# Pairing a minibinder with a strand of an acetyltransferase

An exposed protein strand poses a double chemical problem: its backbone needs hydrogen-bond partners, while the side chains around it need a surface of matching shape and polarity. Here the strand belongs to 2,3,4,5-tetrahydropyridine-2,6-dicarboxylate N-acetyltransferase from the Patescibacteria group, and its partner is a 68-residue minibinder.

Target sequence: MGTRFYHPSGIQIGDGTIIGEYATLDGRGRLTIGNHVDMASQVMLYTSEHDLGDAHFSPIIAPVTIEDYVFIGPRSIILPGVTIGKGAIVAAGAVVTKDVPTMTIVGGVPAKEIGKRAGDIGYRLGRAALFR

Starting binder: MARIYIDSSGLDPGDVIIIETDDGVVLEITPSEEPLYVDVPAEDVEPIRKILKATSSFHIKNPVREVR

Predicted starting complex, target first:
Amino acid sequence: MGTRFYHPSGIQIGDGTIIGEYATLDGRGRLTIGNHVDMASQVMLYTSEHDLGDAHFSPIIAPVTIEDYVFIGPRSIILPGVTIGKGAIVAAGAVVTKDVPTMTIVGGVPAKEIGKRAGDIGYRLGRAALFR
Amino acid sequence: MARIYIDSSGLDPGDVIIIETDDGVVLEITPSEEPLYVDVPAEDVEPIRKILKATSSFHIKNPVREVR
Repeated sequence: MGTRFYHPSGIQIGDGTIIGEYATLDGRGRLTIGNHVDMASQVMLYTSEHDLGDAHFSPIIAPVTIEDYVFIGPRSIILPGVTIGKGAIVAAGAVVTKDVPTMTIVGGVPAKEIGKRAGDIGYRLGRAALFR
Repeated sequence: MARIYIDSSGLDPGDVIIIETDDGVVLEITPSEEPLYVDVPAEDVEPIRKILKATSSFHIKNPVREVR
């Protein structure tokens, strides 16, 4: 059991970003991860899946974008085609099926907005050394 | 294709990193005193380096080296 990466040339990872243990990062549909993203353990980022409405289960391939300063809580799953906006927070165990706006906190299955991040992201961007 | 060297001697015991390269080859990186020499597509070299650098449990003394 360990961390798995598919198609490295499709994966871009910015500076200061940390990938937790037991993650899955799927570059088959282009996975772009920005700077200072903090991913907890068992996070799964999928850029491909099978179309369950298709009799042949044809693959759905779509990019995933994780913008700067996003925090992704443990055991979260991000589905193909999702953009997670700058500074957003994905709560533990969420399944994200739609775009997450900037500075927005989402949770649940399927994930829905449960709050907004404090408006001091500039402080965290330039001065905070730790982020959970 | 480029030949790279992966030094996994700094991985924590029980850790494993699995990379399926663009050409479908599966690399299994476990803690080892012996270096891993593999041929990968040239376009995978820098992404693999960044992936290994970003992995929180990975401790390496000589990360990916390109010999081409």

The binder's second strand pairs with the backbone of target T3, F5 and H7, and its helix lies across target F5, P8, I11 and I13. Every structure and effect on binding described here is a computational call, not a measurement. Each design is built from and compared with the template, the best binder so far.

## 1. V16->Q/A54->I

When you put V16->Q/A54->I into the binder, predicted affinity falls. On the pairing strand, Q16 keeps the backbone bond to target T3 but loses valine's contact with target M1. In the helix, I54 reaches target I13, while binder residues 54 and 56 lose their backbone pairing with target I19. This design alone cannot apportion the blame.

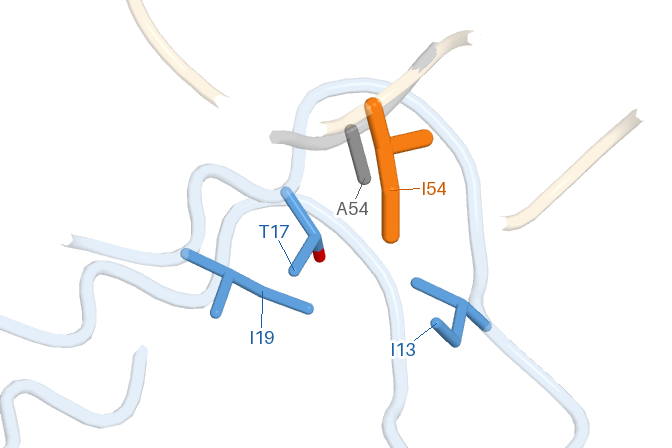
A54->I beside target I13, T17 and I19, with the old side chain gray, the new one orange and target residues blue. Dashes in these pictures mark polar contacts in a single prediction; the text follows the consensus of the predictions, so the two can differ.

## 2. A54->K

Should A54->K be made, recognition of the target is expected to deteriorate. Lysine keeps alanine's contacts with target I19, touches target I13 and hydrogen-bonds to the backbone of target G14, while binder D22 no longer rests against target S9. The added contacts apparently cannot pay for fitting a long, charged side chain where the backbones meet.

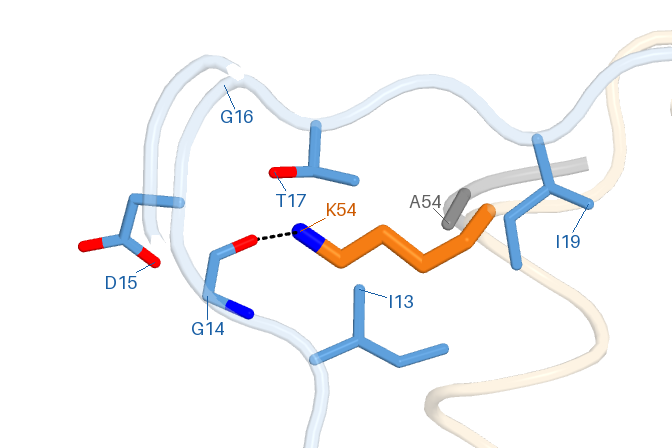
A54->K with target I13, G14, T17 and I19.

## 3. V16->S

The modelled interface after V16->S is plausibly as stable as before. Serine gives up target M1 but preserves the backbone bond to target T3, and binder D22 gains a hydrogen bond to target H7. Valine's side chain seems dispensable, which casts suspicion on A54->I in design 1. The template stays unchanged.

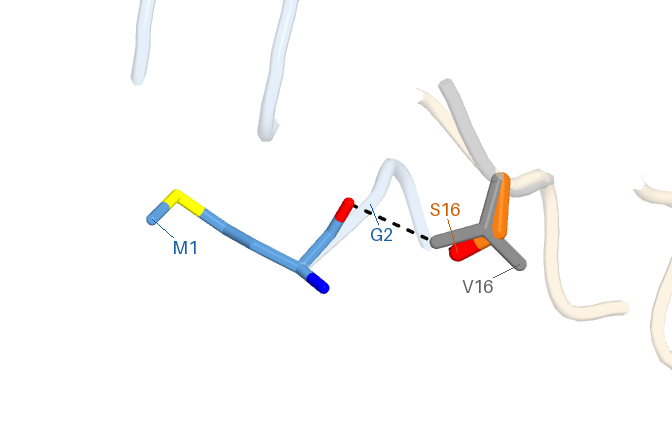
V16->S near target M1 and G2.

## 4. E20->I

When you put E20->I into the binder, predicted affinity holds. Like glutamate, isoleucine lies against target Y6 and pairs with the backbone of target F5 and H7, so this strand position appears not to need a charge. The template keeps E20.

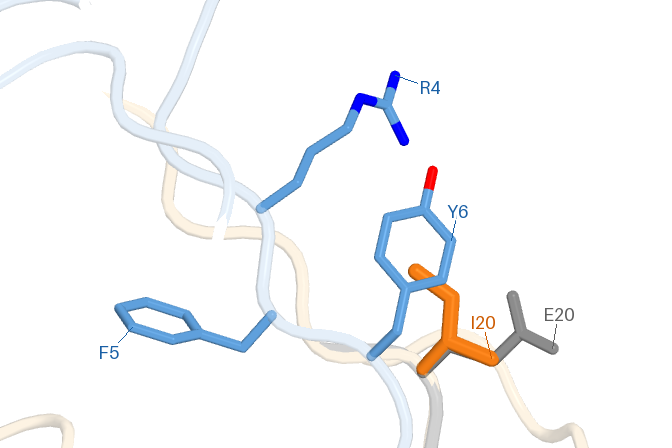
E20->I alongside target R4, F5 and Y6.

## 5. I17->V/E20->L/I51->W

Should I17->V/E20->L/I51->W be made, recognition is predicted to deteriorate sharply. In the template, I17 touches target F5, E20 touches target Y6, and I51 sits among target F5, P8, I11 and I13. The mutant cannot be placed reliably, so its contacts are unknown. Tryptophan may overfill that hydrophobic patch, though the other mutations could contribute.

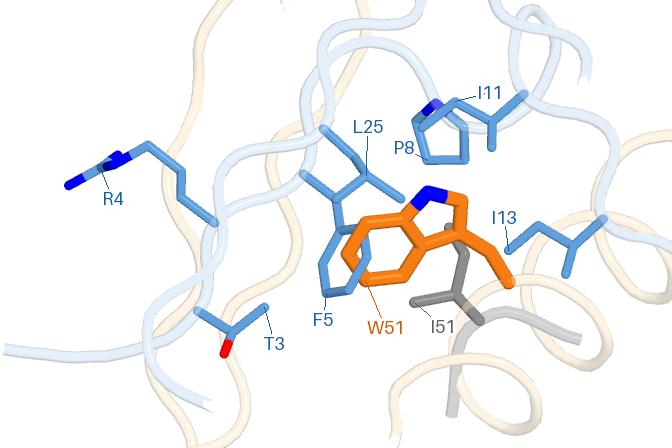
I51->W laid onto the template's pose, among target F5, P8, I11 and I13.

## 6. I51->M

The modelled interface after I51->M is plausibly more stable. From the helix, methionine meets the same target residues as isoleucine, F5, P8, I11 and I13, and binder D22 gains a hydrogen bond to target H7. A flexible, unbranched side chain probably settles more comfortably into this patch. M51 joins the template.

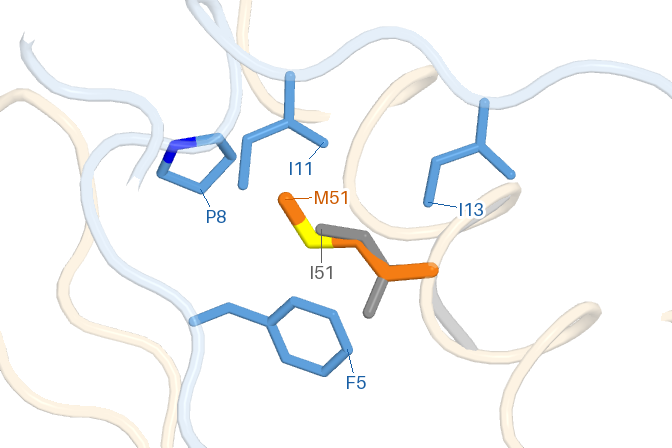
I51->M among target F5, P8, I11 and I13.

## 7. I18->E/M51->V/A54->V

When you put I18->E/M51->V/A54->V into the binder, predicted affinity falls steeply. E18 adds a salt bridge to target R4 and V54 reaches target I13, but the shorter V51 lets go of target P8 and I13. Binder D22 and E43 also stop resting against target S9. Poorer helix packing may outweigh the new charge pair.

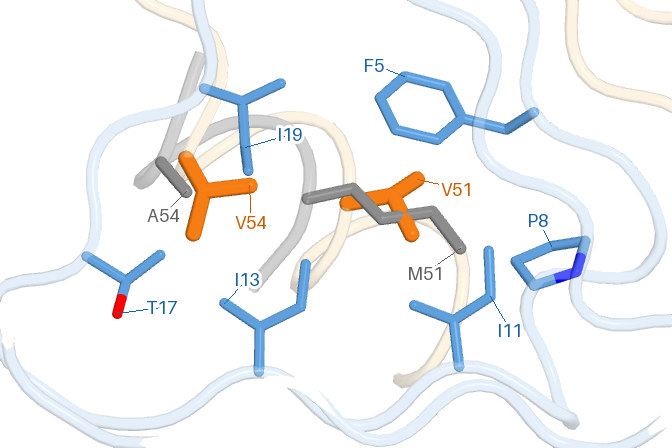
M51->V/A54->V with target F5, P8, I11, I13 and I19.

## 8. I18->L/A54->L

Should I18->L/A54->L be made, recognition is expected to deteriorate. L18 reproduces isoleucine's contacts and L54 adds target I13. Binder D15 and K50 gain hydrogen bonds to target Y22 and the target I13 backbone, respectively. These gains do not explain the decline, although enlarging A54 again accompanies a loss.

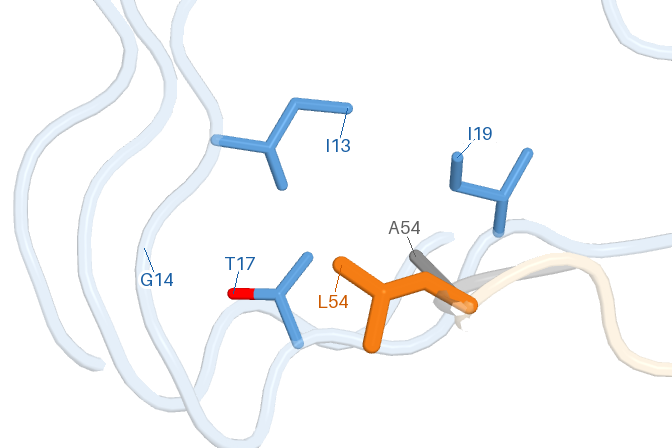
A54->L beside target I13, G14, T17 and I19.

## 9. I18->Y/D22->Y/I48->W

The modelled interface after I18->Y/D22->Y/I48->W is plausibly far less stable, and no dependable arrangement emerges. Aromatic rings replace I18 beside target R4, D22 at target H7 and S9, and I48 against target P8. Crowding around this target loop is a reasonable guess, but no mutation is tested alone here.

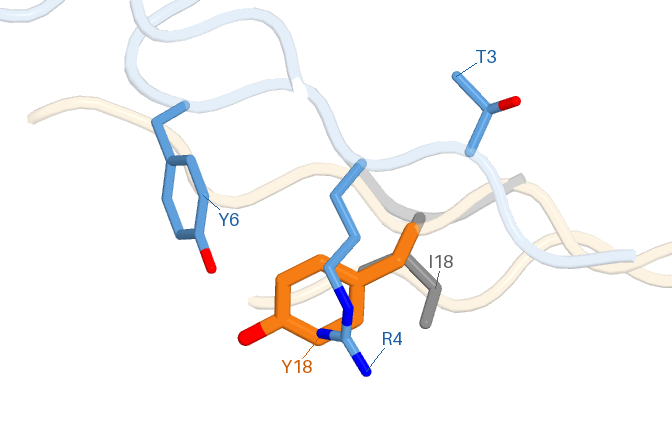
I18->Y with target T3, R4 and Y6.

## 10. I18->Q

When you put I18->Q into the binder, predicted affinity holds. Glutamine retains the backbone pairing with target T3 and F5 and the contact with target R4, to which it adds a hydrogen bond. That bond may merely replace one made with water. The template keeps I18.

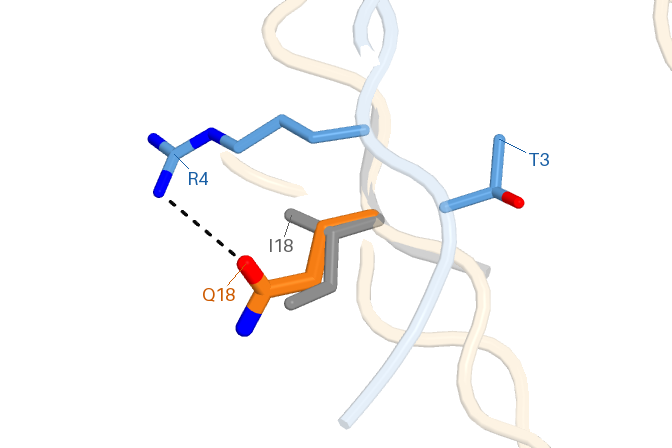
I18->Q next to target T3 and R4.

## 11. I48->F

Should I48->F be made, recognition is predicted to deteriorate severely. Isoleucine in the binder's helix rests against target P8, whereas the phenylalanine mutant has no trustworthy position on the target. Both residues are hydrophobic, so size or shape is the likely problem, as it may be for W48 in design 9.

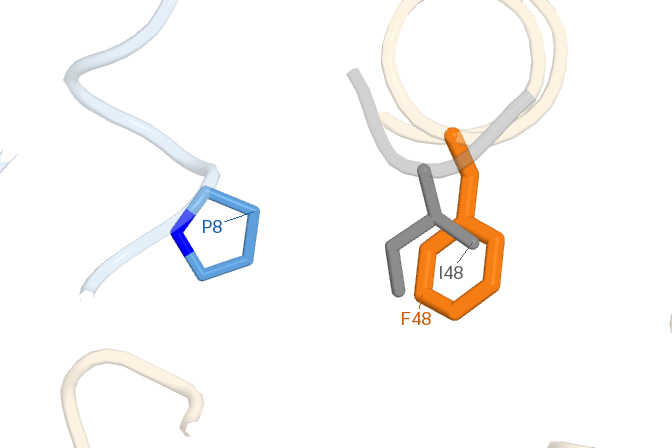
I48->F beside target P8.

## 12. D22->T

The modelled interface after D22->T is plausibly less stable. In this binder loop, threonine still hydrogen-bonds to the side chain and backbone of target S9, but it loses the bond to target H7. Aspartate's carboxylate seems better able to engage histidine and serine together.

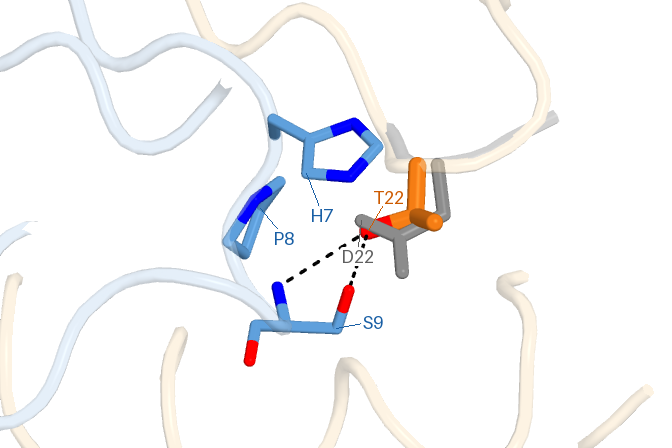
D22->T at target H7, P8 and S9.

## 13. D22->L/D44->W

When you put D22->L/D44->W into the binder, predicted affinity falls a long way. L22 abandons target H7 and S9, while W44, in the helix, touches target P8 and S9 without aspartate's hydrogen bond. Binder E20 gains a salt bridge to target R4, but binder I19 leaves target F5 and binder I48 leaves target P8. Removing the polar anchors probably lets the binder shift.

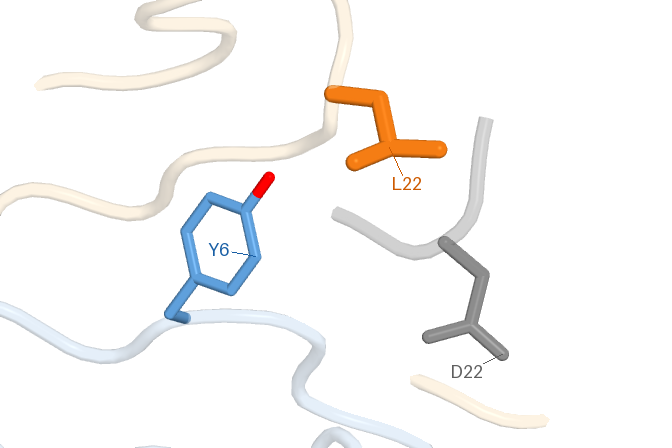
D22->L near target Y6, with the old binder laid onto the new pose.

## 14. V25->K/P31->H/F58->M

Should V25->K/P31->H/F58->M be made, recognition is expected to improve. Position 25 lies in the binder's third strand and the others in its loops, and none touches the target consistently before or after. Contacts therefore offer no explanation, though an effect on the binder's own fold is possible. All three mutations enter the template.

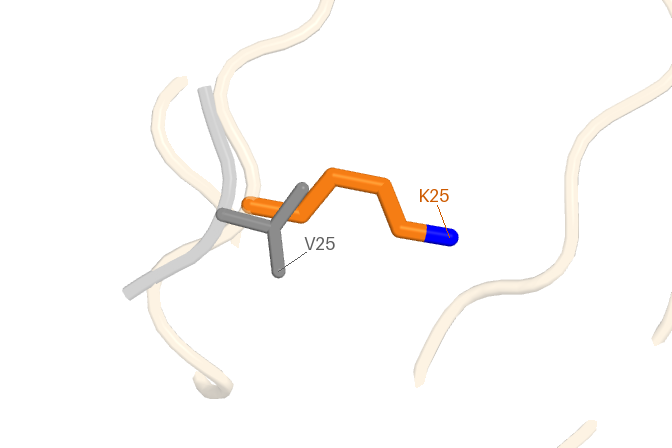
V25->K, with no target residue close enough to draw.

## 15. I17->E/D44->A/I48->V

The modelled interface after I17->E/D44->A/I48->V is plausibly much less stable, and its geometry is uncertain. E17 puts a charge where isoleucine meets target F5, A44 removes the carboxylate that bonds to the backbone of target S9, and V48 shortens a side chain touching target P8. Any of these could be costly.

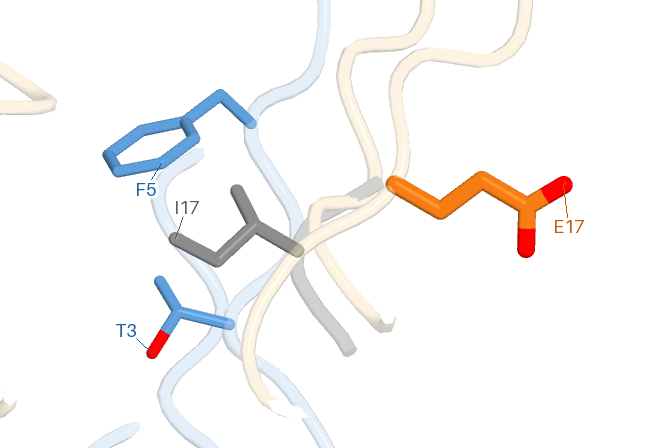
I17->E with target T3 and F5.

## 16. I19->E/D22->Y

When you put I19->E/D22->Y into the binder, predicted affinity drops sharply. Binder I19 lies against target F5 and P8, whereas E19 pairs with the backbone of target F5, touches target Y6 and forms a salt bridge with target R4. Binder Y22 only grazes target P8, and aspartate's hydrogen bonds are gone. The strand appears to slip out of register, perhaps to avoid burying a charge.

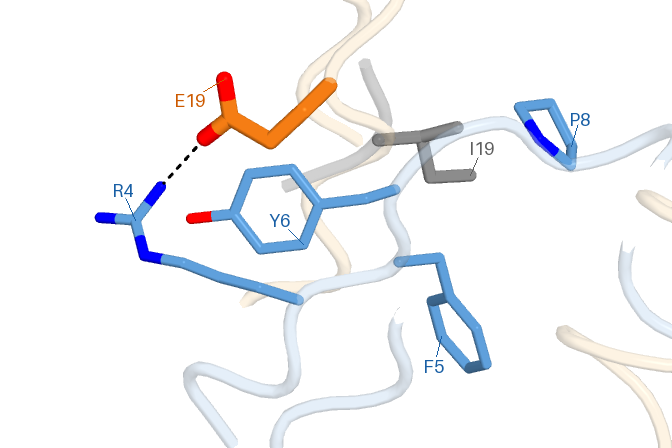
I19->E among target R4, F5, Y6 and P8.

## 17. Y5->E/I18->Y

Should Y5->E/I18->Y be made, recognition is predicted to improve. Position 5, in the binder's first strand, makes no lasting target contact in either form. Y18 keeps isoleucine's backbone bonds and its contact with target R4. An aromatic ring may suit arginine's flat, charged end, but the credit cannot be divided. Both mutations pass into the template.

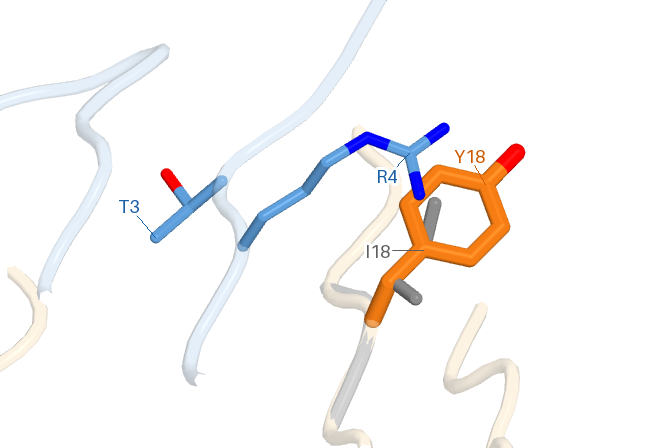
I18->Y beside target T3 and R4.

## 18. M51->F

The modelled interface after M51->F is plausibly less stable. Phenylalanine keeps target F5 and I13 but trades target P8 and I11 for target T3, I19 and L25. Meanwhile, binder I17 loses target F5 and binder I19 loses target P8. The rigid ring seems to extend its reach at the expense of neighboring packing, and M51 stays.

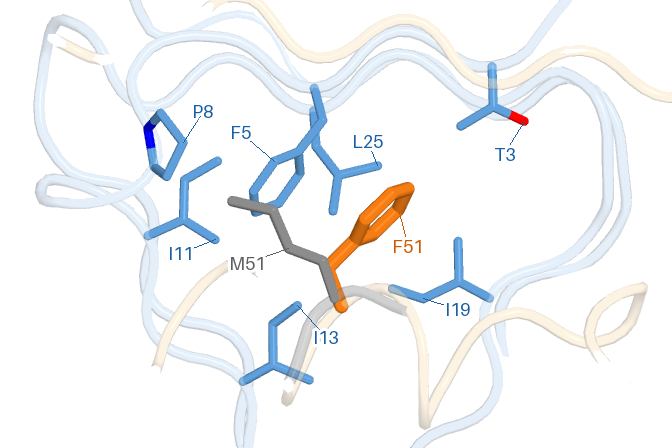
M51->F among target T3, F5, P8, I11, I13, I19 and L25.

## What this target wants from a binder

The best binder is design 17, which carries Y5->E/I18->Y/V25->K/P31->H/I51->M/F58->M. Its interface is confidently modelled, and it is predicted to bind far better than the start.

Final sequence: MARIEIDSSGLDPGDVIYIETDDGKVLEITHSEEPLYVDVPAEDVEPIRKMLKATSSMHIKNPVREVR

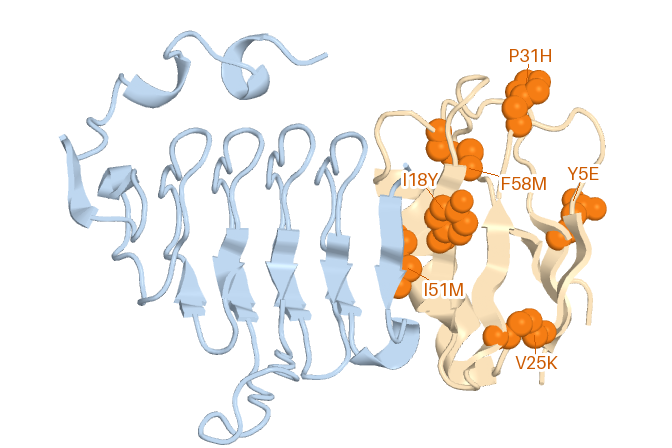
The whole final complex, with the target pale blue, the binder pale orange and side chains that differ from the start as orange spheres.

The predictions favor a strand that pairs with target T3, F5 and H7 through the backbone of binder positions 16, 18 and 20. Side chains there have some freedom: S16, Q18 and I20 are each tolerated, and Y18 is favored in combination with E5.

The hydrophobic patch around target F5 and P8 appears more selective. At binder position 51, methionine is preferred to isoleucine or phenylalanine, and at 48 isoleucine is strongly preferred to phenylalanine. Binder I17 and I19 also look worth keeping, although that evidence comes from combined mutations.

At the edges, the predictions favor binder D22 for hydrogen bonding to target H7 and S9, probably binder D44 for the target S9 backbone, and a small A54 against target I19. They argue against bulk at binder positions 48 and 54, aromatic rings at 51 and, less directly, charges at 17 and 19. An extra contact or salt bridge is no assurance of better predicted binding, especially when the existing packing is disturbed.